The target is ferredoxin.

Target sequence: MTYIIAEPCVGTCDTACVEVCPVDCIHGPEDKSGAGAEAKADGFDPDGKQLYIDPEECIDCGACEPECPVEAIFEESEVPEEWSKYTKINYEWFGQEFPG

Starting binder sequence: SRRRRILRTFDIVIEAILEGRMSERALERFAEKVRSYPAIVRDDVVMELLRRIMAVFERVKRMPPAERERALRDYFRTNRSFVALYERARRRLQ

Structure prediction before any mutation:
């Protein structure tokens, strides 16, 4: 079980979620190592980009969800139907098989 | 504050370990995050807490899987030295 970052993150990439993740499993759109440093950098352009939570590293703690200012983060089982495609998007960004 | 935030991450990580949700890789990432904060890495009590969490996690890997959950629960909840250390770290981080 993991948390999923959905459509409100696209174009925002606030990174408050990165700050609170105890295992640094939240990645910027090009940052495979985690910690989201790319998205915090001066000059980062969030247009068309989102952050991603690594399902293999996530410890299902929920700390990230209340920190998101655009309410983009959901427990995997609670992702709104209108944004259900983001579950697959989050898994496939890491090259992981989407379980649904 | 960052210190209070770090305290919450220790609470979260211990709970995840006790519930079987922590992998070795995730624990290594946690350790890297704690070490990345200069004020924290200079805090001997907090760093000793980190060291002991990692040590017990490594030690239980050598046990039969069926015994690991109980060993972790006994250590985190009842080991007198660990409990005292954790309370000291909590006071320093608040």
């Amino acid at each position: 079980m993991t948390y999923i970052i959905a459509e409100p993150c696209v174009g925002t990439c606030d990174t408050a979620c990165v700050e609170v993740c105890p295992v640094d499993c939240i990645h910027g759109p090009e940052d495979k190592s985690g910690a989201g440093a790319e998205a915090k950098a001066d000059g980062f352009d969030p247009d068309g980009k989102q952050l991603y939570i690594d399902p293999e590293e996530c410890i299902d703690c929920g700390a990230c969800e209340p920190e998101c200012p655009v309410e983009a983060i959901f427990e995997e089982s609670e992702v709104p139907e209108e944004w259900s495609k983001y579950t697959k998007i989050n898994y496939e960004w890491f090259g992981q098989e989407f379980p649904g | 504050s960052r210190r209070r935030r770090i305290l919450r991450t220790f609470d979260i990580v211990i709970e995840a370990i006790l519930e079987g949700r922590m992998s070795e890789r995730a624990l290594e990432r946690f350790a890297e995050k704690v070490r990345s904060y200069p004020a924290i890495v200079r805090d001997d009590v907090v760093m000793e807490l980190l060291r002991r969490i990692m040590a017990v996690f490594e030690r239980v890997k050598r046990m039969p899987p069926a015994e690991r959950e109980r060993a972790l629960r006994d250590y985190f909840r009842t080991n007198r030295s660990f409990v005292a250390l954790y309370e000291r770290a909590r006071r320093r981080l608040q």

Every structure and outcome here comes from computation, so the verdicts reflect predicted interfaces and not measured affinities.

The first candidate is K33Q, in the binder's second helix. The lysine forms a salt bridge with target D24, lies against C21 and P22, and hydrogen bonds to the C21 backbone. The edit is predicted to be deleterious, so the starting design remains the incumbent. The variant has no reliable placement on the target, probably because a shorter, uncharged glutamine cannot replace the salt bridge.

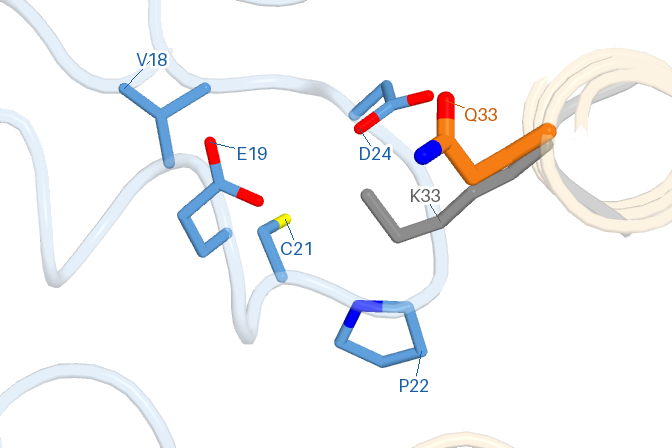
K33Q overlaid on the incumbent's pose, with the old side chain gray, the new one orange, and target residues including C21, P22 and D24 blue. Throughout, dashed lines are the polar contacts of just the one model drawn; some don't hold up in repeat predictions, and the text doesn't count them.

Next comes T9I+R21Q+K33R. Binder T9, in the first helix, rests on target P22, the loop residue R21 hydrogen bonds to the backbone of target I59, and K33 pairs with target D24. Predicted binding is much weaker, and no convincing complex emerges. Keeping a positive charge at 33 is evidently not enough in this combination, though any of the edits could be responsible.

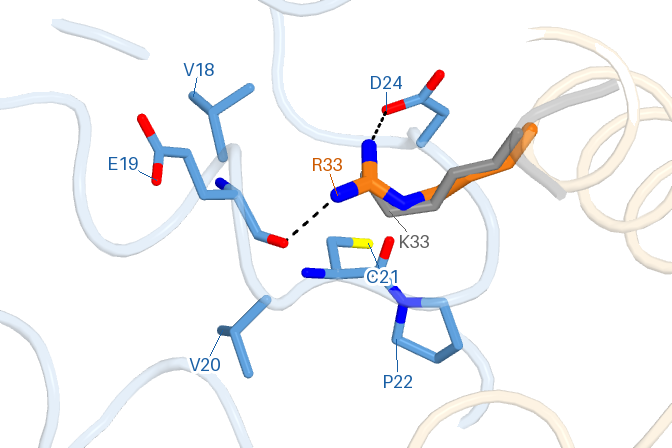
K33R beside target C21, P22 and D24.

R21E+K33Q replaces the binder arginine at the target's I59 backbone and the lysine at its D24. The pair is predicted to be strongly deleterious, and the binding mode is uncertain. The loss exceeds that of K33Q alone, which suggests an added cost for bringing glutamate up to an acidic surface.

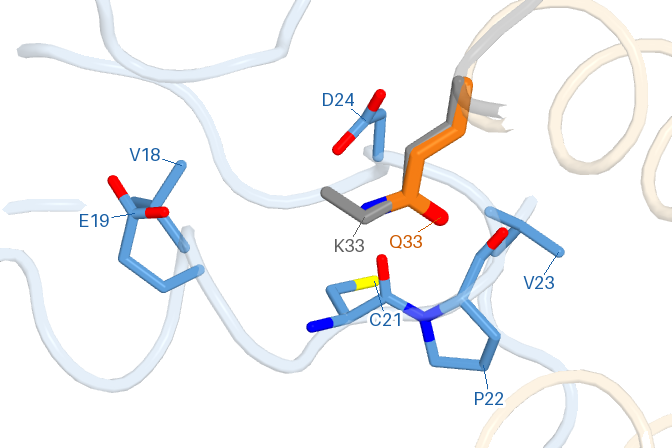
K33Q on the incumbent's pose, near target C21, P22 and D24.

In R21I+K33W, those same polar contacts to target I59 and D24 are exchanged for hydrophobic side chains. Binding is predicted to be far weaker. There is no dependable geometry to inspect, but isoleucine has no side-chain donor to offer a backbone carbonyl, and tryptophan cannot form a salt bridge.

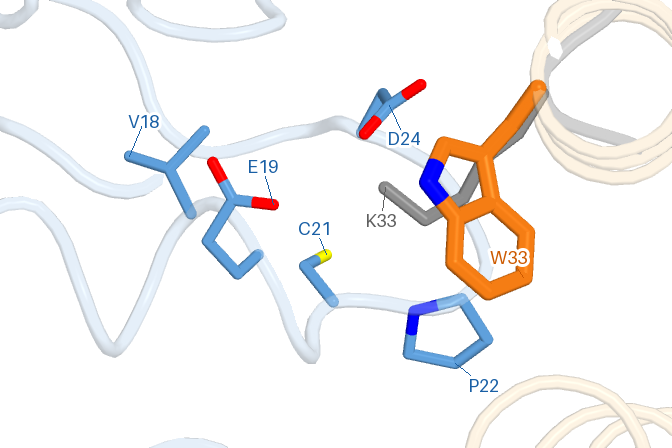
K33W superimposed on the incumbent's pose, with target C21, P22 and D24.

A26M alters a second-helix alanine that sits against target V23 and hydrogen bonds through its backbone to target E57. This single edit is predicted to be highly deleterious. The variant finds no clear position on ferredoxin. With the binder's backbone so close to the target here, there is probably too little room for methionine.

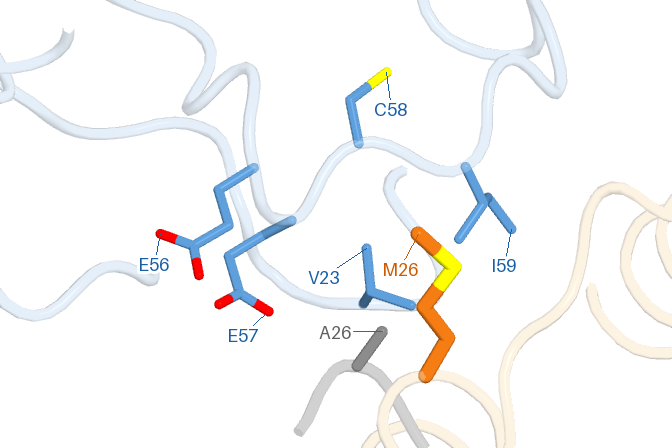
A26M among target V23, E57 and I59.

The candidate R21L+M22K+F30I changes the loop residues R21 and M22, which both contact target I59, and the second-helix F30, which grazes target P22 and V23. Predicted binding weakens sharply, with no trustworthy complex. Losing the arginine's hydrogen bond or placing a charge against I59 might explain it, but the effects cannot be separated.

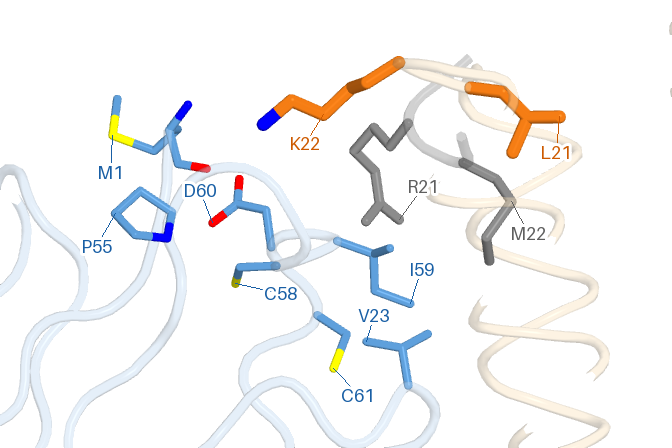
R21L+M22K on the incumbent's pose, near target I59, D60 and C61.

A16R+M22F+K33R enlarges first-helix A16 and loop M22, both touching target I59, along with the lysine at target D24. The combination is predicted to be strongly deleterious. Its contacts cannot be assigned with confidence, so crowding around I59 is only a plausible guess.

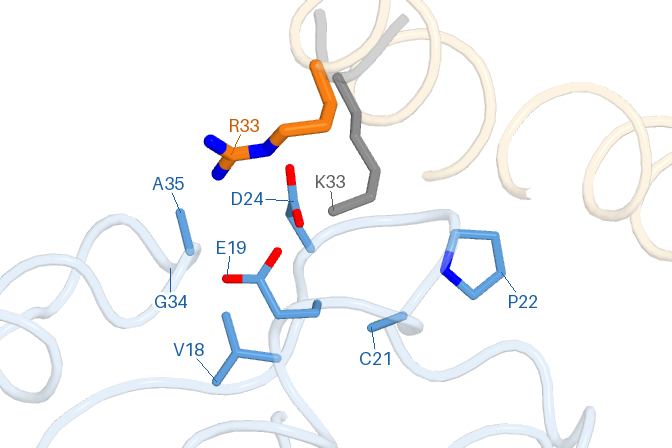
K33R overlaid on the incumbent's pose, with target C21, P22 and D24.

R25E+R29G+F30N lies wholly in the second helix. R25 leans on target E57, and F30 skims target P22 and V23. R29 touches target V23, forms a salt bridge with E57 and hydrogen bonds to the D24 and S33 backbones. Much weaker binding is predicted, without a settled orientation. Glutamate may be repelled by target E57, while glycine and the loss of phenylalanine may destabilize the helix.

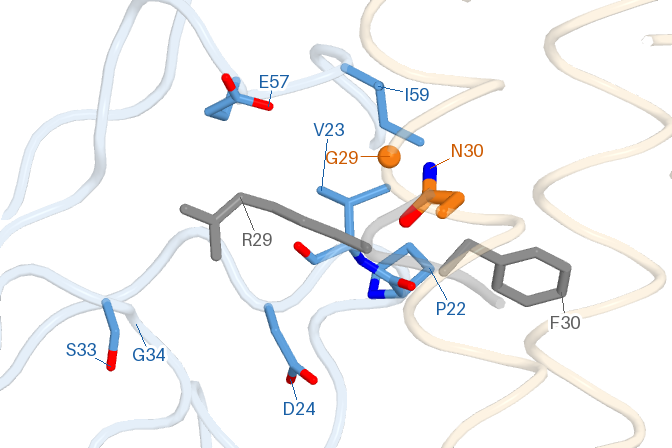
R29G+F30N on the incumbent's pose, with target P22, V23, D24 and E57.

R29N changes only the arginine that reaches across target V23, D24, S33 and E57. It is predicted to be strongly beneficial, and this candidate becomes the incumbent. The asparagine stays against target V23 and hydrogen bonds to its backbone and to E57. Elsewhere, binder R5 leaves target V20 and binder K33 leaves target C21. A compact amide may let the helix sit more comfortably while still satisfying nearby polar groups.

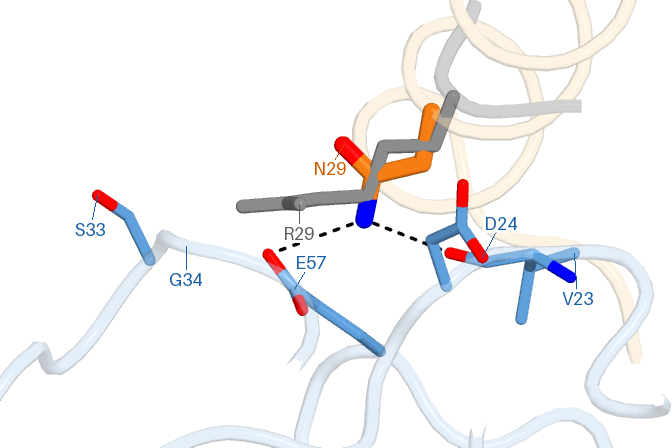
R29N with target V23, D24, S33 and E57.

On that background, T9S+I12L edits the first helix, where T9 meets target P22 and I12 meets target C61. Predicted binding is stronger, and both edits are carried forward. S9 retains the proline contact, L12 spans target P22 and C61, and binder R21 gains a hydrogen bond to the target's D60 backbone. Leucine's shape may suit this nonpolar patch better, although neither edit is tested alone.

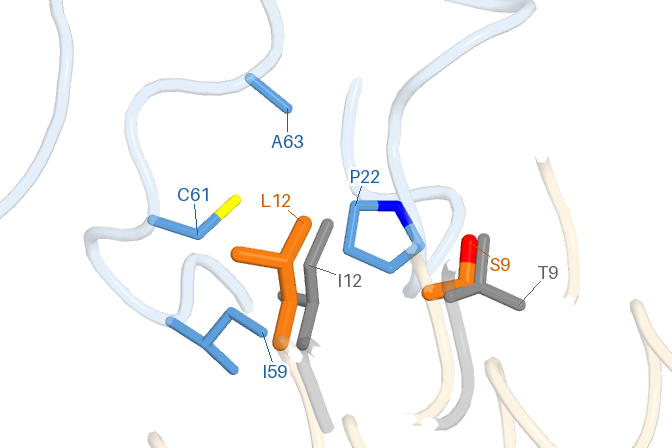
T9S+I12L facing target P22, I59, C61 and A63.

S9T+L12F+D43E restores threonine at target P22, enlarges the leucine lying over P22 and C61, and alters a binder loop residue with no persistent target contact. The set is predicted to be very deleterious. T9 still touches P22, F12 extends the leucine's contacts to target A63, and E43 stays unengaged. The contacts do not explain the loss, though extra bulk in the first helix may strain the fit.

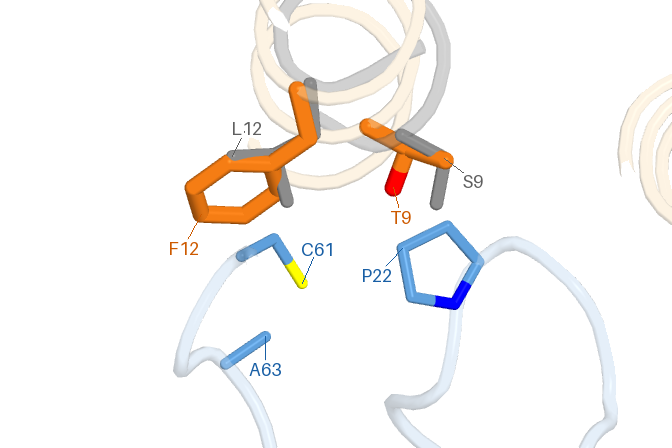
S9T+L12F beside target P22, C61 and A63.

E32R+L72A+N79D changes residues in the binder's second helix, fifth helix and a loop, respectively, none in steady contact with ferredoxin. The edits are predicted to be beneficial together and all pass into the incumbent. The new side chains also stay off the target, while binder R5 gains contact with target E19 and binder K33 loses target P22. Any effect is presumably indirect, and the contacts offer no clear cause.

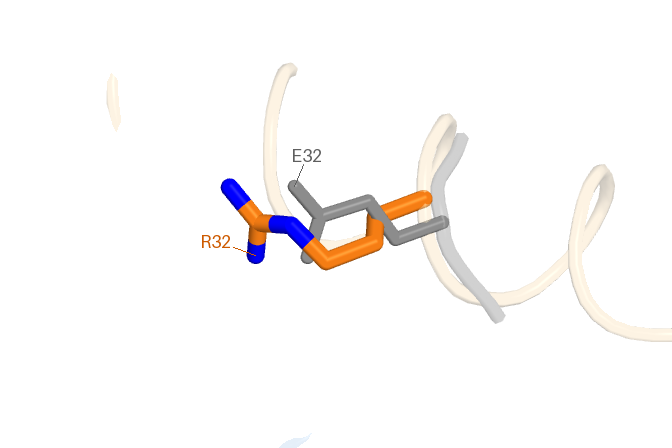
E32R, with no target residue near enough to be drawn.

A16R+R25E+K33Q involves the alanine on target I59, the lysine on target D24, and R25, which in this incumbent forms salt bridges with target D54, E56 and E57. Predicted binding is far weaker, and the binder cannot be placed reliably. Reversing the charge facing that acidic cluster is a likely contributor, and K33Q was already unfavorable in the starting design.

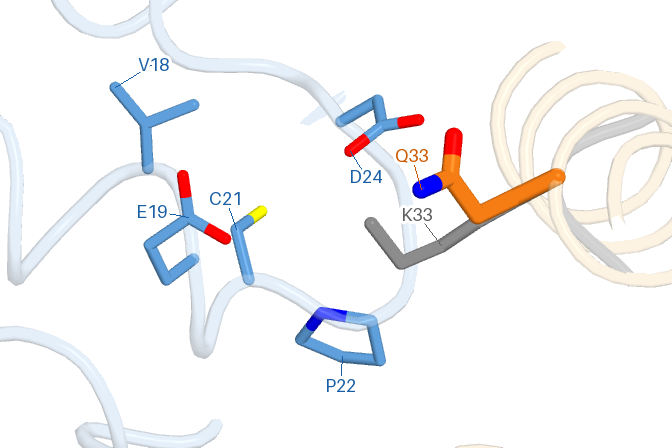
K33Q superimposed on the incumbent's pose, near target C21, P22 and D24.

L12V+A16F shrinks the binder residue on target P22 and C61 and enlarges the one on target I59. This is predicted to be deleterious. V12 keeps its partners and F16 reaches both I59 and C61. Binder R2 also pairs with target E19, and binder R5 touches target A16 and V20. However, binder R21 loses its hold on target I59 and D60, suggesting that the new packing displaces the loop at a cost the gains do not repay.

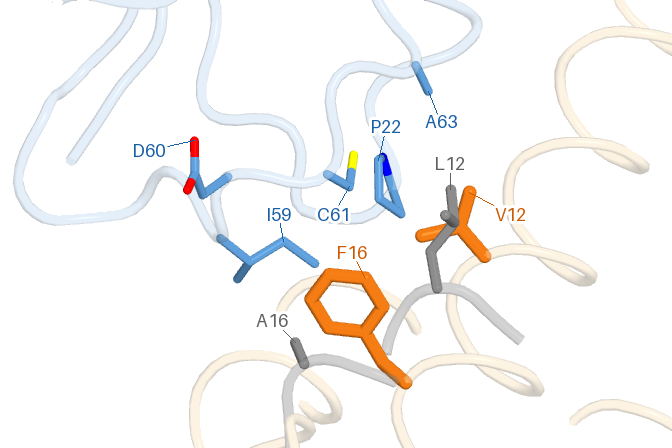
L12V+A16F with target P22, I59, D60 and C61.

In S23D+K33R, the old loop serine only brushes target E56, while the lysine pairs with target D24. The prediction is for much weaker binding, with no well-defined complex. Aspartate near E56 could be repelled, and arginine may fit the lysine's site poorly, but this candidate cannot distinguish the two.

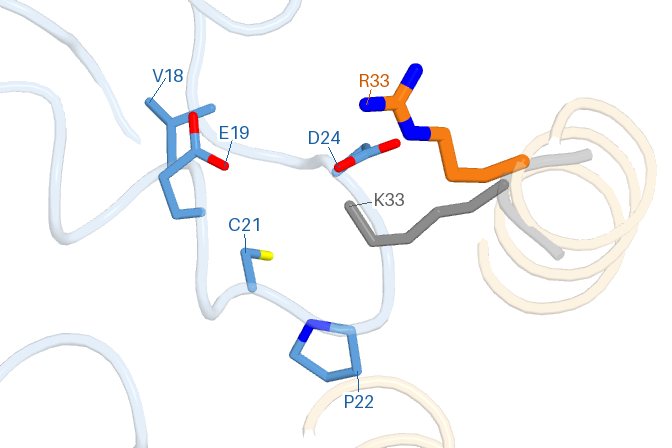
K33R on the incumbent's pose, beside target C21, P22 and D24.

R5P removes a first-helix arginine that forms a salt bridge with target E19. The edit is predicted to be neutral, and the incumbent keeps R5. Proline makes no lasting target contact, so the bridge appears dispensable. Being near the start of the helix may make proline easier to tolerate.

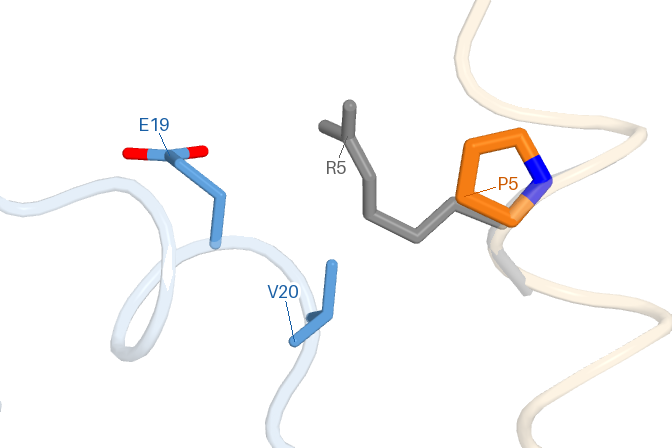
R5P near target E19 and V20.

F30Y adds a hydroxyl to the binder ring that lightly touches target P22 and V23. Predicted binding is weaker. Tyrosine settles against P22, and binder K33 regains its hydrogen bond to the target's C21 backbone. Those gains do not account for the result, though partly burying the hydroxyl may carry a cost.

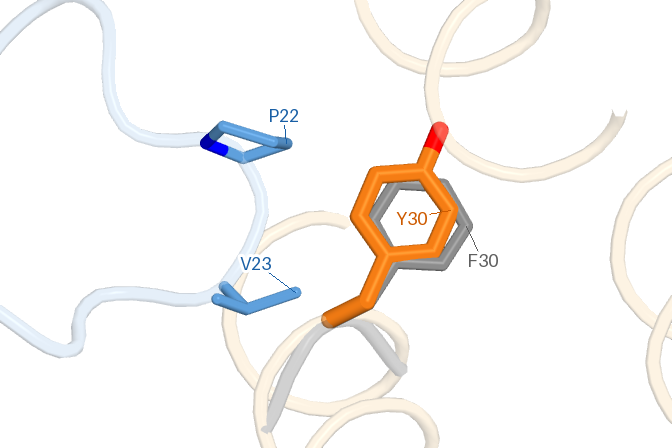
F30Y next to target P22 and V23.

R21K swaps the loop arginine that lies against target D60 and hydrogen bonds to the I59 and D60 backbones. Predicted binding is essentially unchanged, so arginine stays. Lysine gives up the backbone bonds but forms a salt bridge with D60, which probably compensates.

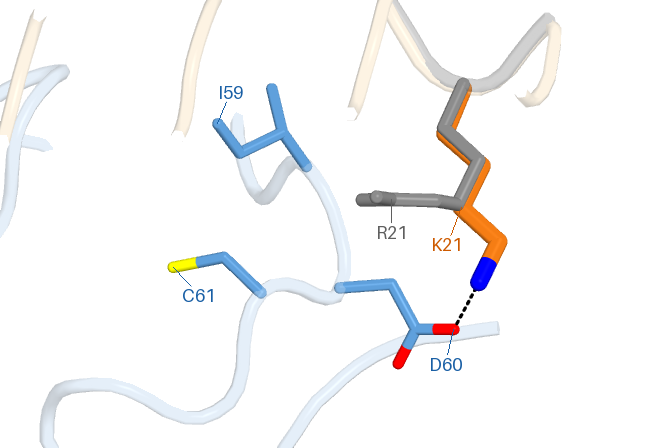
R21K with target I59, D60 and C61.

A16W+R21T+K33W replaces the alanine on target I59, the arginine at the I59 and D60 backbones, and the lysine on target D24. It is predicted to be severely deleterious, and no credible arrangement results. Bulky rings and lost positive charges could both contribute.

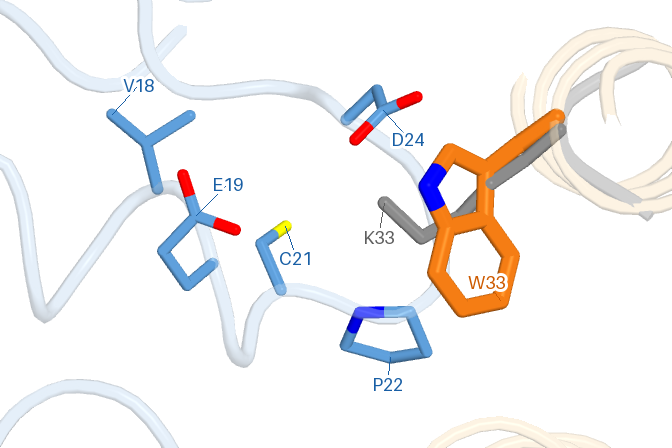
K33W overlaid on the incumbent's pose, with target C21, P22 and D24.

The best design is therefore T9S+I12L+R29N+E32R+L72A+N79D, with a confidently modelled interface and much stronger predicted binding than the start.

Final binder sequence: SRRRRILRSFDLVIEAILEGRMSERALENFARKVRSYPAIVRDDVVMELLRRIMAVFERVKRMPPAERERAARDYFRTDRSFVALYERARRRLQ

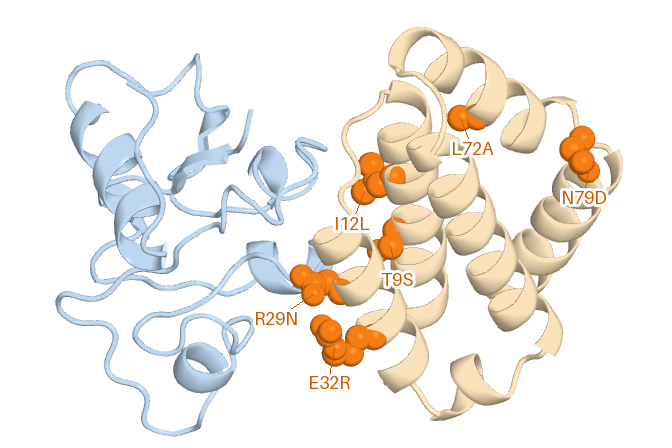
The final complex, with the target pale blue, the binder pale orange, and side chains that differ from the start as orange spheres.

The predictions favor a binder that covers ferredoxin's P22, V23, I59 and C61 with modestly sized side chains: S9 and L12 together over P22 and C61, A16 and M22 against I59, and a small A26 against V23. At binder position 29 they prefer asparagine to arginine, hydrogen bonding to the target's V23 backbone and E57. This is the only gain traced to a single edit.

Around that patch, they favor positive side chains facing the target's acids: binder K33 at D24, R25 at D54, E56 and E57, and either arginine or lysine at position 21 near D60. Support for R25 comes only from its contacts and from combined edits, while the bridge from binder R5 to target E19 appears optional.

On the binder, the predictions argue directly against methionine at 26, tyrosine at 30 and glutamine at 33. Less certainly, because the edits came in groups, they disfavor large residues at 16, phenylalanine at 12, arginine or tryptophan at 33, and acids at 21, 23 or 25. Added contacts alone do not ensure stronger predicted binding, which seems to depend more on a close, uncrowded fit bordered by complementary charge.